# Designing a minibinder against a Mesorhizobium DUF982 protein

The target is a DUF982 domain-containing protein from Mesorhizobium sp.

Target sequence: MKVGSFSHPIHVFVGLGFPYEISSVMEACQVLDEWSGSRTSIHAATSAACRSALAGKTDVESARLAFEAFALAQGILAPDALQAGDEQSDRFSVSVN

Starting binder: MREDEEEEETAKRLKRILKRMLRQFRRAIRRSSDSNSEIEEEIKEIEEEVDELEGLAKSGEMSLRTFLYRLIPLIIKLIEYIIKRS

The two are predicted to dock like this:
């Protein structure tokens, strides 16, 4: 339906104090384009994968996995178990990785 | 300390993501009529290297920090192959 919709959203910490949901290739591209951290080789590769998926050349799931790897490598990927076990920090998600 | 625990969890998650990417790429290859044996061989080499690195990390012969740093270039290479095949 929507172009580049992820099969499963990825939650990332981008300085808002809570996990931000990324549910499409377009949203992933926006995060990558606005990236203020180090623009390393994984940033470049992930950006290319997401743009390729927007162009319809690469499958969306591969772009989603590339973005998930980028977010994890940069320490911004929200952990799967963070929300349920820590009520003291539920006002927004806090993750050290 | 605490950084070591974070590195261990990060390495495990990154390895899981990489293995999912390999599975996704192999699925795409099976559906494609444009099979490139050079790319397939390079992907097989990535799979073998991930398995070797995992073994070294589990045995303690490789630190988790080193394991993490070795996975990042492999992920970049795989992303580039995925784009190239597209």
């Amino acid at each position: 339906m929507k172009v580049g919709s992820f099969s499963h959203p990825i939650h990332v910490f981008v300085g808002l104090g809570f996990p931000y949901e990324i549910s499409s290739v377009m949203e992933a591209c926006q995060v990558l384009d606005e990236w203020s951290g180090s623009r390393t080789s994984i940033h470049a590769a992930t950006s290319a994968a997401c743009r390729s998926a927007l162009a319809g050349k690469t499958d969306v799931e591969s772009a989603r996995l590339a973005f998930e790897a980028f977010a994890l490598a940069q320490g911004i990927l929200a952990p799967d178990a963070l929300q349920a076990g820590d009520e003291q920090s539920d006002r927004f998600s806090v993750s050290v990785n | 300390m605490r950084e070591d625990e974070e590195e261990e969890e990060t390495a495990k998650r990154l390895k899981r993501i990489l293995k999912r990417m390999l599975r996704q790429f192999r699925r795409a290859i099976r559906r494609s009529s444009d099979s490139n044996s050079e790319i397939e061989e390079e992907i097989k080499e990535i799979e073998e290297e991930v398995d070797e690195l995992e073994g070294l990390a589990k045995s303690g012969e490789m630190s988790l920090r080193t394991f993490l740093y070795r996975l990042i270039p492999l992920i970049i290479k795989l992303i580039e192959y995925i784009i190239k095949r597209s």

Every structure and outcome here comes from computation, with nothing measured at the bench.

## Helices 1 and 3 against the target

The first variant gives the binder glutamine in place of Glu9, asparagine in place of Arg13, methionine in place of Ile17 and lysine in place of Arg20. Predicted binding is about unchanged, so the starting design remains the parent. Asn13 loses the arginine's contacts with target Leu77 and Ala78. In a shifted pose, Met17 reaches target Leu72 and Leu77, and Lys20 forms a salt bridge with target Asp80. The new contacts may simply offset those lost.

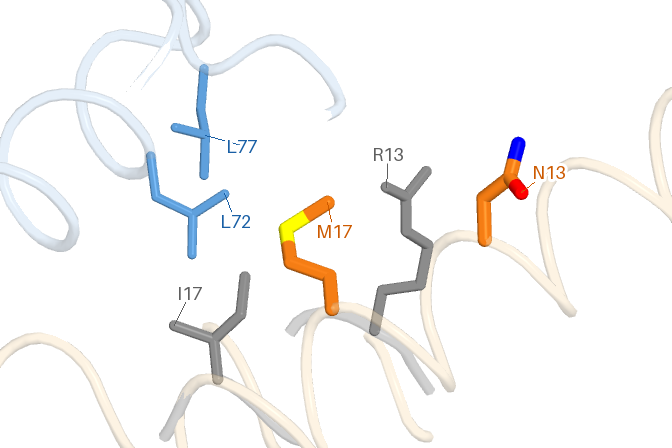
Methionine in place of Ile17 and asparagine in place of Arg13 near target Leu72 and Leu77, with the parent overlaid on the new pose (old side chains gray, new orange, target blue). These views use one predicted model apiece and draw its polar contacts as dashes; the text counts only contacts that most of the models share.

Next come isoleucine in place of Glu6, leucine in place of Arg20, serine in place of Ile79 and phenylalanine in place of Ile83. The predicted loss is large, and the binder cannot be placed reliably. In the parent's helix 3, Ile79 rests on target Ala45 and Ala66, and Ile83 on target Ala48 and Ala49. Serine may cover this nonpolar surface poorly and phenylalanine may crowd it, though neither is tested alone.

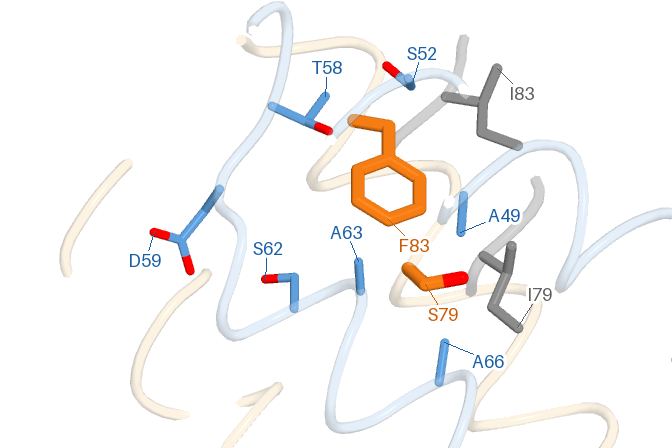
Phenylalanine in place of Ile83 and serine in place of Ile79, with target Ala49, Ser52, Ser62 and Ala66.

With arginine in place of Glu6 and leucine in place of Met21, the design is a better predicted binder and becomes the parent. Leu21 lies against target Leu65, as methionine does, while position 6 has no lasting contact either way. Elsewhere on helix 1, binder Arg13 gains a salt bridge to target Glu68. That pairing could explain the gain, but either swap might promote it.

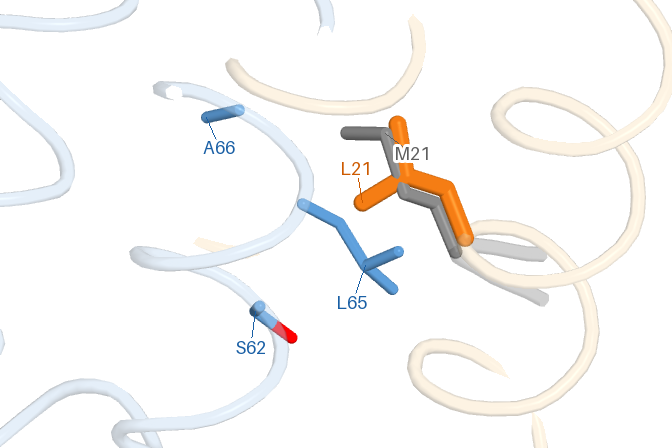
Leucine in place of Met21 beside target Ser62, Leu65 and Ala66.

Combining isoleucine in place of Thr10, aspartate in place of Ile17, arginine in place of Gln24 and histidine in place of Ser86 brings a predicted loss. The pose moves, and Asp17 trades packing against target Leu65, Glu68 and Ala69 for a salt bridge to target Arg64. It also sits near the negative charge of target Glu68, which may cancel the benefit. Arg24 and His86 only graze the surface, giving up hydrogen bonds to target Asp59 and Thr58, respectively.

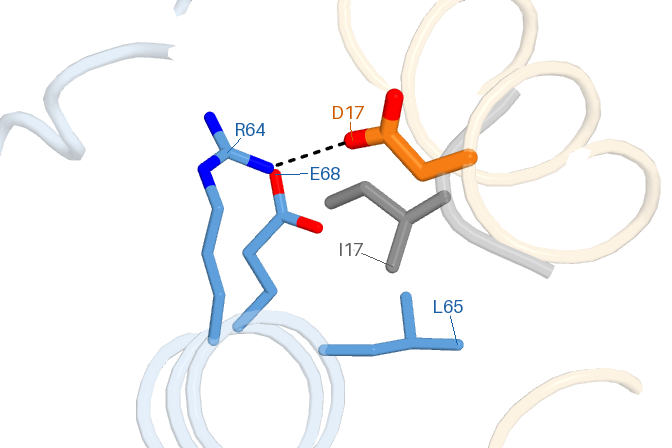
Aspartate in place of Ile17 among target Arg64, Leu65 and Glu68, with the parent overlaid on the new pose.

## Helix 3 and the C-terminus

Valine in place of Ile76 and glutamate in place of Ser86 make a poorer predicted binder. Val76 keeps the isoleucine's partners, target Ser41 and Ile42. Glu86 still touches target Lys57, but forms no salt bridge and loses the serine's packing and hydrogen bond with target Thr58. That is the visible cost, although the smaller valine could contribute.

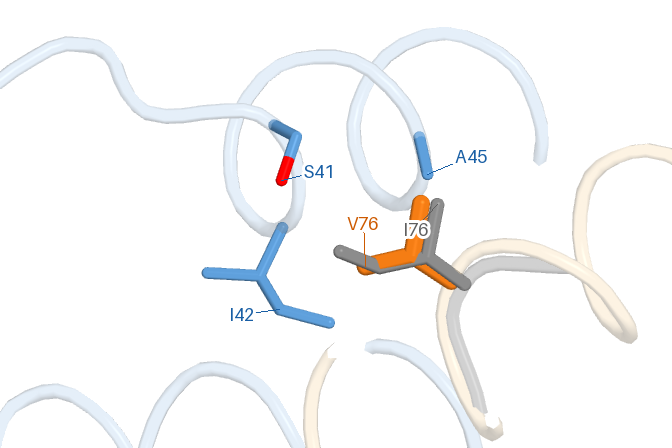
Valine in place of Ile76 next to target Ser41, Ile42 and Ala45.

Another variant has leucine in place of Glu9, methionine in place of Ile17, arginine in place of Ile79 and methionine in place of Ile83. It is a far poorer predicted binder, with no dependable model of the complex. Both isoleucines over the target's alanines are again gone. Arginine is a plausible culprit, since target Ala45 and Ala66 offer nothing to balance its charge.

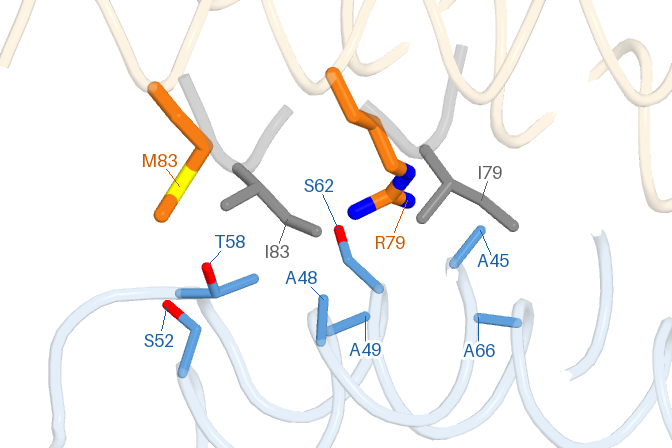
Arginine in place of Ile79 and methionine in place of Ile83, overlaid on the parent's pose near target Ala45, Ala48, Ala49 and Ala66.

Tyrosine in place of both Glu9 and Ile82 produces a large predicted loss. Tyr9 does not engage the target. Tyr82 keeps contact with target Ser62, reaches target Thr58 and hydrogen-bonds to target Asp59. Meanwhile, binder Ser86 loses its contact with target Lys57 and its hydrogen bond to target Thr58, and binder Gln24 comes off target Glu61. The ring may be making its own contacts at its neighbors' expense.

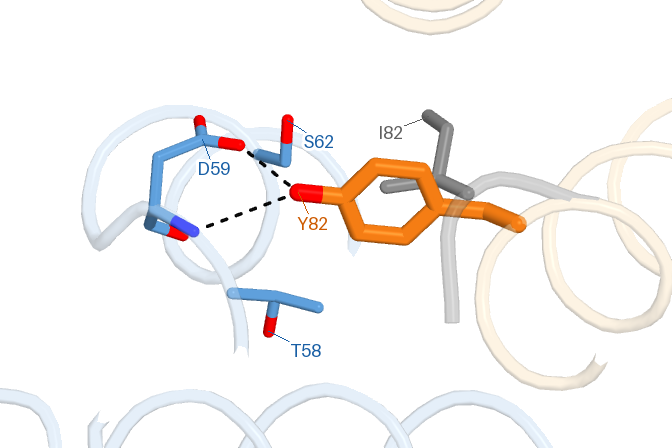
Tyrosine in place of Ile82 beside target Thr58, Asp59 and Ser62.

## Along helix 1 and across to helix 3

With arginine in place of Thr10 and glutamate in place of Arg20, predicted binding stays about level and the parent is kept. Arg10 still lies on target Leu72 and adds a hydrogen bond to its backbone. Glu20 stays on target Leu65 and removes a positive charge from beside target Arg64. Both look helpful on paper, but binder Gln24 loses its hydrogen bond to target Asp59, perhaps evening things out.

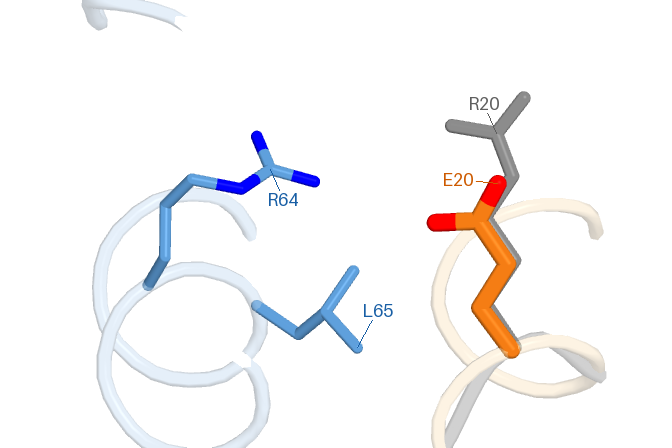
Glutamate in place of Arg20 near target Arg64 and Leu65.

Now take lysine in place of Arg13, methionine in place of Leu21, and tyrosine in place of both Gln24 and Ser86. The result is a much poorer predicted binder. Lys13 retains target Leu72 but loses target Leu77 and the salt bridge to target Glu68. Met21 still meets target Leu65, and the tyrosines touch the surface without the old hydrogen bonds to target Asp59 and Thr58. Extra bulk apparently cannot replace this set of polar interactions.

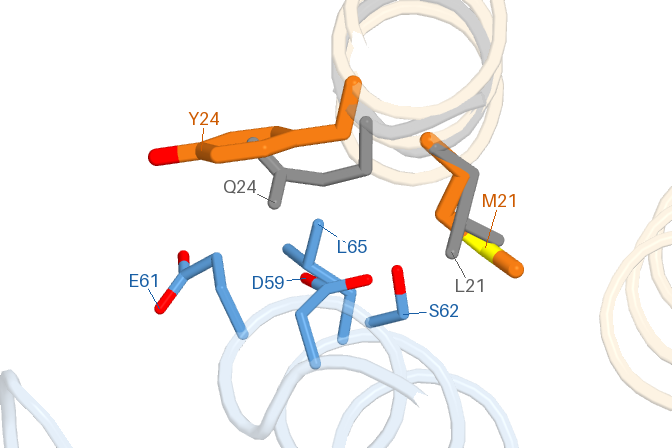
Tyrosine in place of Gln24 and methionine in place of Leu21, with target Asp59, Glu61, Ser62 and Leu65.

Glutamine in place of Leu14, lysine in place of Arg31, tyrosine in place of Ile79 and glutamate in place of Ile83 together give a large predicted loss. No convincing bound arrangement emerges. In the parent, Leu14 leans on target Leu72, while Arg31 only brushes target Asp59. The likelier trouble is a large ring and a charge over the target's alanine patch, in line with the other variants that replace Ile79 and Ile83.

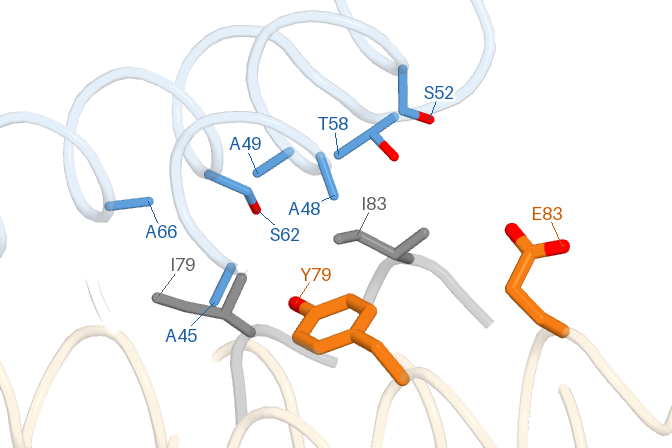
Tyrosine in place of Ile79 and glutamate in place of Ile83, overlaid on the parent's pose by target Ala45, Ala48, Ala49 and Ala66.

Arginine in place of Glu3 and lysine in place of Glu9 yield a predicted gain, and both swaps carry forward. Neither position holds a stable contact before or after, so the contacts do not explain it. A more positive helix 1 might suit the target's acidic residues at long range, but that is conjecture.

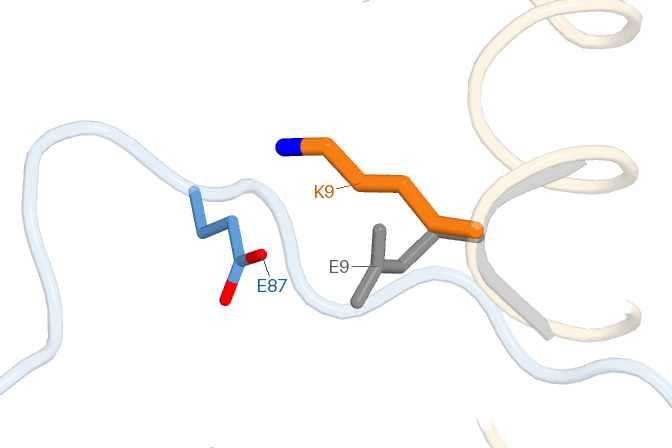
Lysine in place of Glu9 with target Glu87, the parent overlaid on the new pose.

## Around the target's Lys57 to Ser62 stretch

A variant with valine in place of Ile76 and alanine in place of Ser86 is a poorer predicted binder. Val76 again keeps target Ser41 and Ile42. Ala86 touches target Lys57 and Thr58 but lacks the hydroxyl for serine's hydrogen bond. The missing bond, thinner packing by valine, or both could be responsible.

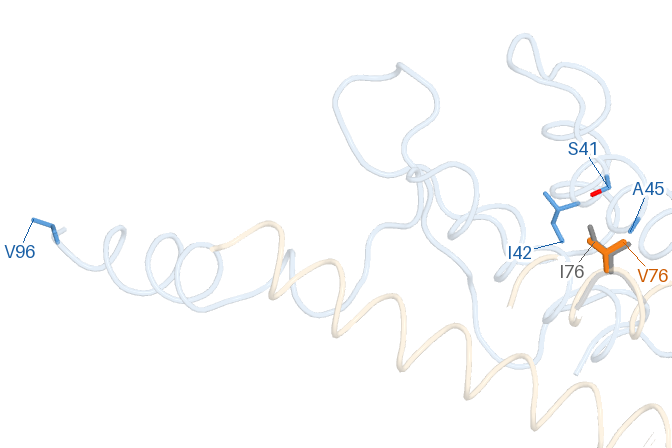
Valine in place of Ile76 with target Ser41, Ile42, Ala45 and Val96.

Alanine in place of Leu14, asparagine in place of Gln24, aspartate in place of Pro73 and alanine in place of Ser86 make a better predicted binder, which becomes the parent. The pose shifts, and the shorter Asn24 hydrogen-bonds to target Ser62 as well as Asp59. Binder Leu21 picks up target Ser62 as binder Ile82 draws away from it. Ala14 only skims target Leu72, and Asp73 has no lasting partner, though removing proline may steady helix 3. No single swap can take the credit, but the Ser86 hydrogen bond is evidently dispensable in this combination.

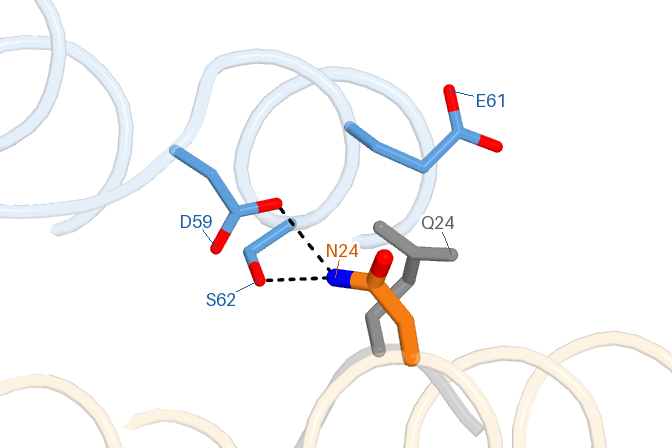
Asparagine in place of Gln24 near target Asp59, Glu61 and Ser62, with the previous parent overlaid on the new pose.

Putting alanine in place of Lys9, proline in place of Arg16, glycine in place of Asn24 and valine in place of Ile72 leads to a large predicted loss. Gly24 gives up the hydrogen bonds to target Asp59 and Ser62. In the altered pose, binder Thr10 and Arg13 leave target Leu72, and binder Arg20 takes over the salt bridge to target Glu68. Val72 keeps target Ala73 and adds target Ile42. Proline and glycine both tend to destabilize helices, so helix 1 itself may suffer.

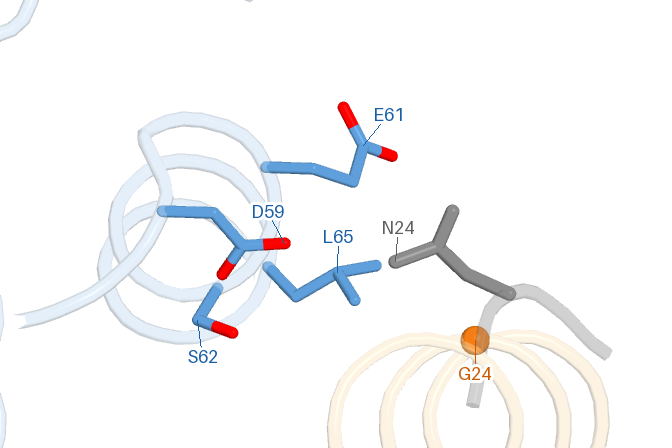
Glycine in place of Asn24 with target Asp59, Glu61, Ser62 and Leu65.

## Binder Arg13 and the helix 3 isoleucines

With valine in place of Arg13 and leucine in place of Ile82, the design is a poorer predicted binder. Val13 still touches target Leu72, but loses target Leu77 and cannot pair with target Glu68. Binder Asn24 also slips off target Glu61. Position 82 makes only glancing contact with either side chain, so losing the arginine seems the likelier cause.

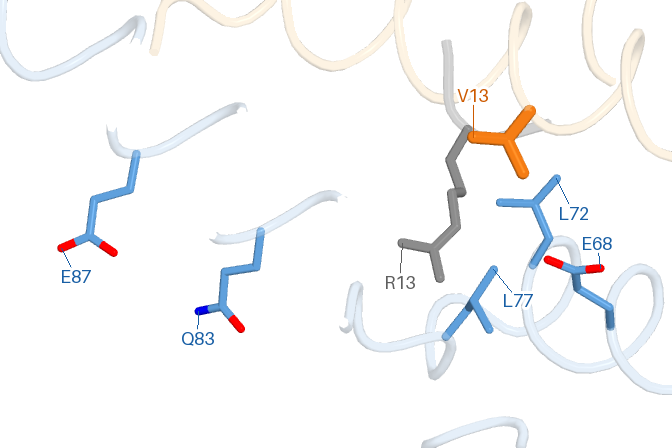
Valine in place of Arg13 near target Glu68, Leu72 and Leu77.

The next variant carries methionine in place of Arg16, lysine in place of Ile75, and valine in place of both Ile76 and Ile82. The predicted loss is large, leaving the binding mode uncertain. The parent's Arg16 and Ile82 are peripheral, whereas Ile75 sits on target Ala69. A charge at that nonpolar contact is the main suspect, perhaps compounded by the smaller valines.

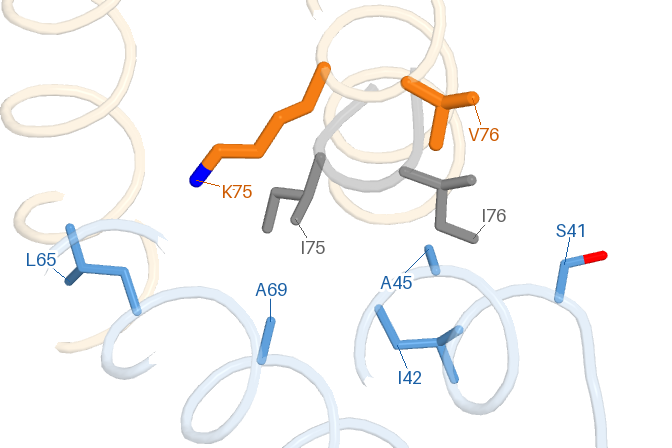
Lysine in place of Ile75 and valine in place of Ile76, overlaid on the parent's pose near target Ser41, Ile42, Leu65 and Ala69.

Proline in place of Arg2 and valine in place of Ile76 leave predicted binding essentially the same, and the parent stays. Position 2 makes no lasting contact, and Val76 preserves the packing on target Ser41 and Ile42. Valine looks tolerable here, hinting that its earlier losses depend on the accompanying swaps or on the parent.

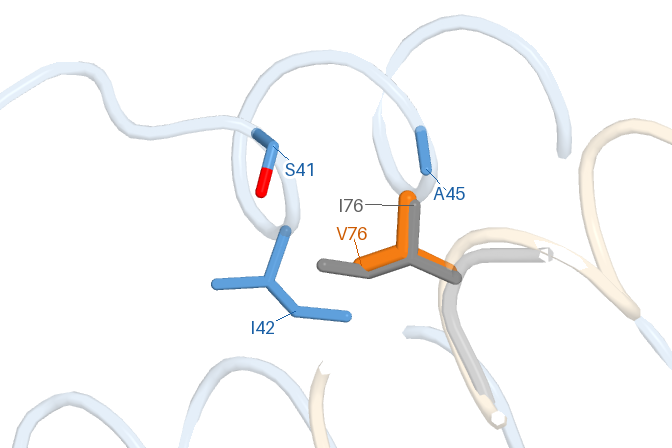
Valine in place of Ile76 against target Ser41, Ile42 and Ala45.

## The whole interface

The best design is a far better predicted binder than the start. It carries Arg3, Arg6, Lys9, Ala14, Leu21, Asn24, Asp73 and Ala86, and its interface is modelled with confidence.

Final binder: MRRDEREEKTAKRAKRILKRLLRNFRRAIRRSSDSNSEIEEEIKEIEEEVDELEGLAKSGEMSLRTFLYRLIDLIIKLIEYIIKRA

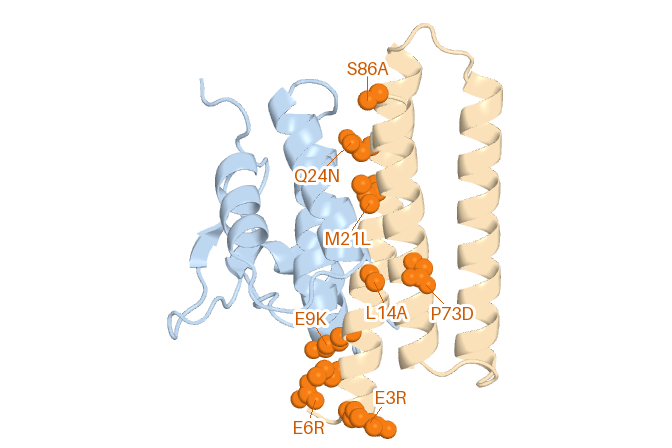
The final complex, with the target pale blue, the binder pale orange and side chains that differ from the start as orange spheres.

The predictions favor a branched, nonpolar face on binder helix 3: Ile72 on target Ala73, Ile75 on target Ala69, Ile76 on target Ser41 and Ile42, and Ile79 and Ile83 over target Ala45, Ala48, Ala49 and Ala66. On helix 1, they favor aliphatic Ile17 and Leu21 around target Leu65, flanked by polar anchors. Arg13 pairs with target Glu68 while lying along target Leu72 and Leu77, and Asn24 offers a short amide to target Asp59 and Ser62. Basic residues near the binder's N-terminus accompany predicted gains without steady contact, and binder positions 10 and 20 appear more forgiving.

The predictions argue against charged, small polar or aromatic residues on the helix 3 face, bulky side chains at binder positions 24, 82 and 86, and helix breakers within helix 1. Because these swaps all come in combinations, each warning remains an inference.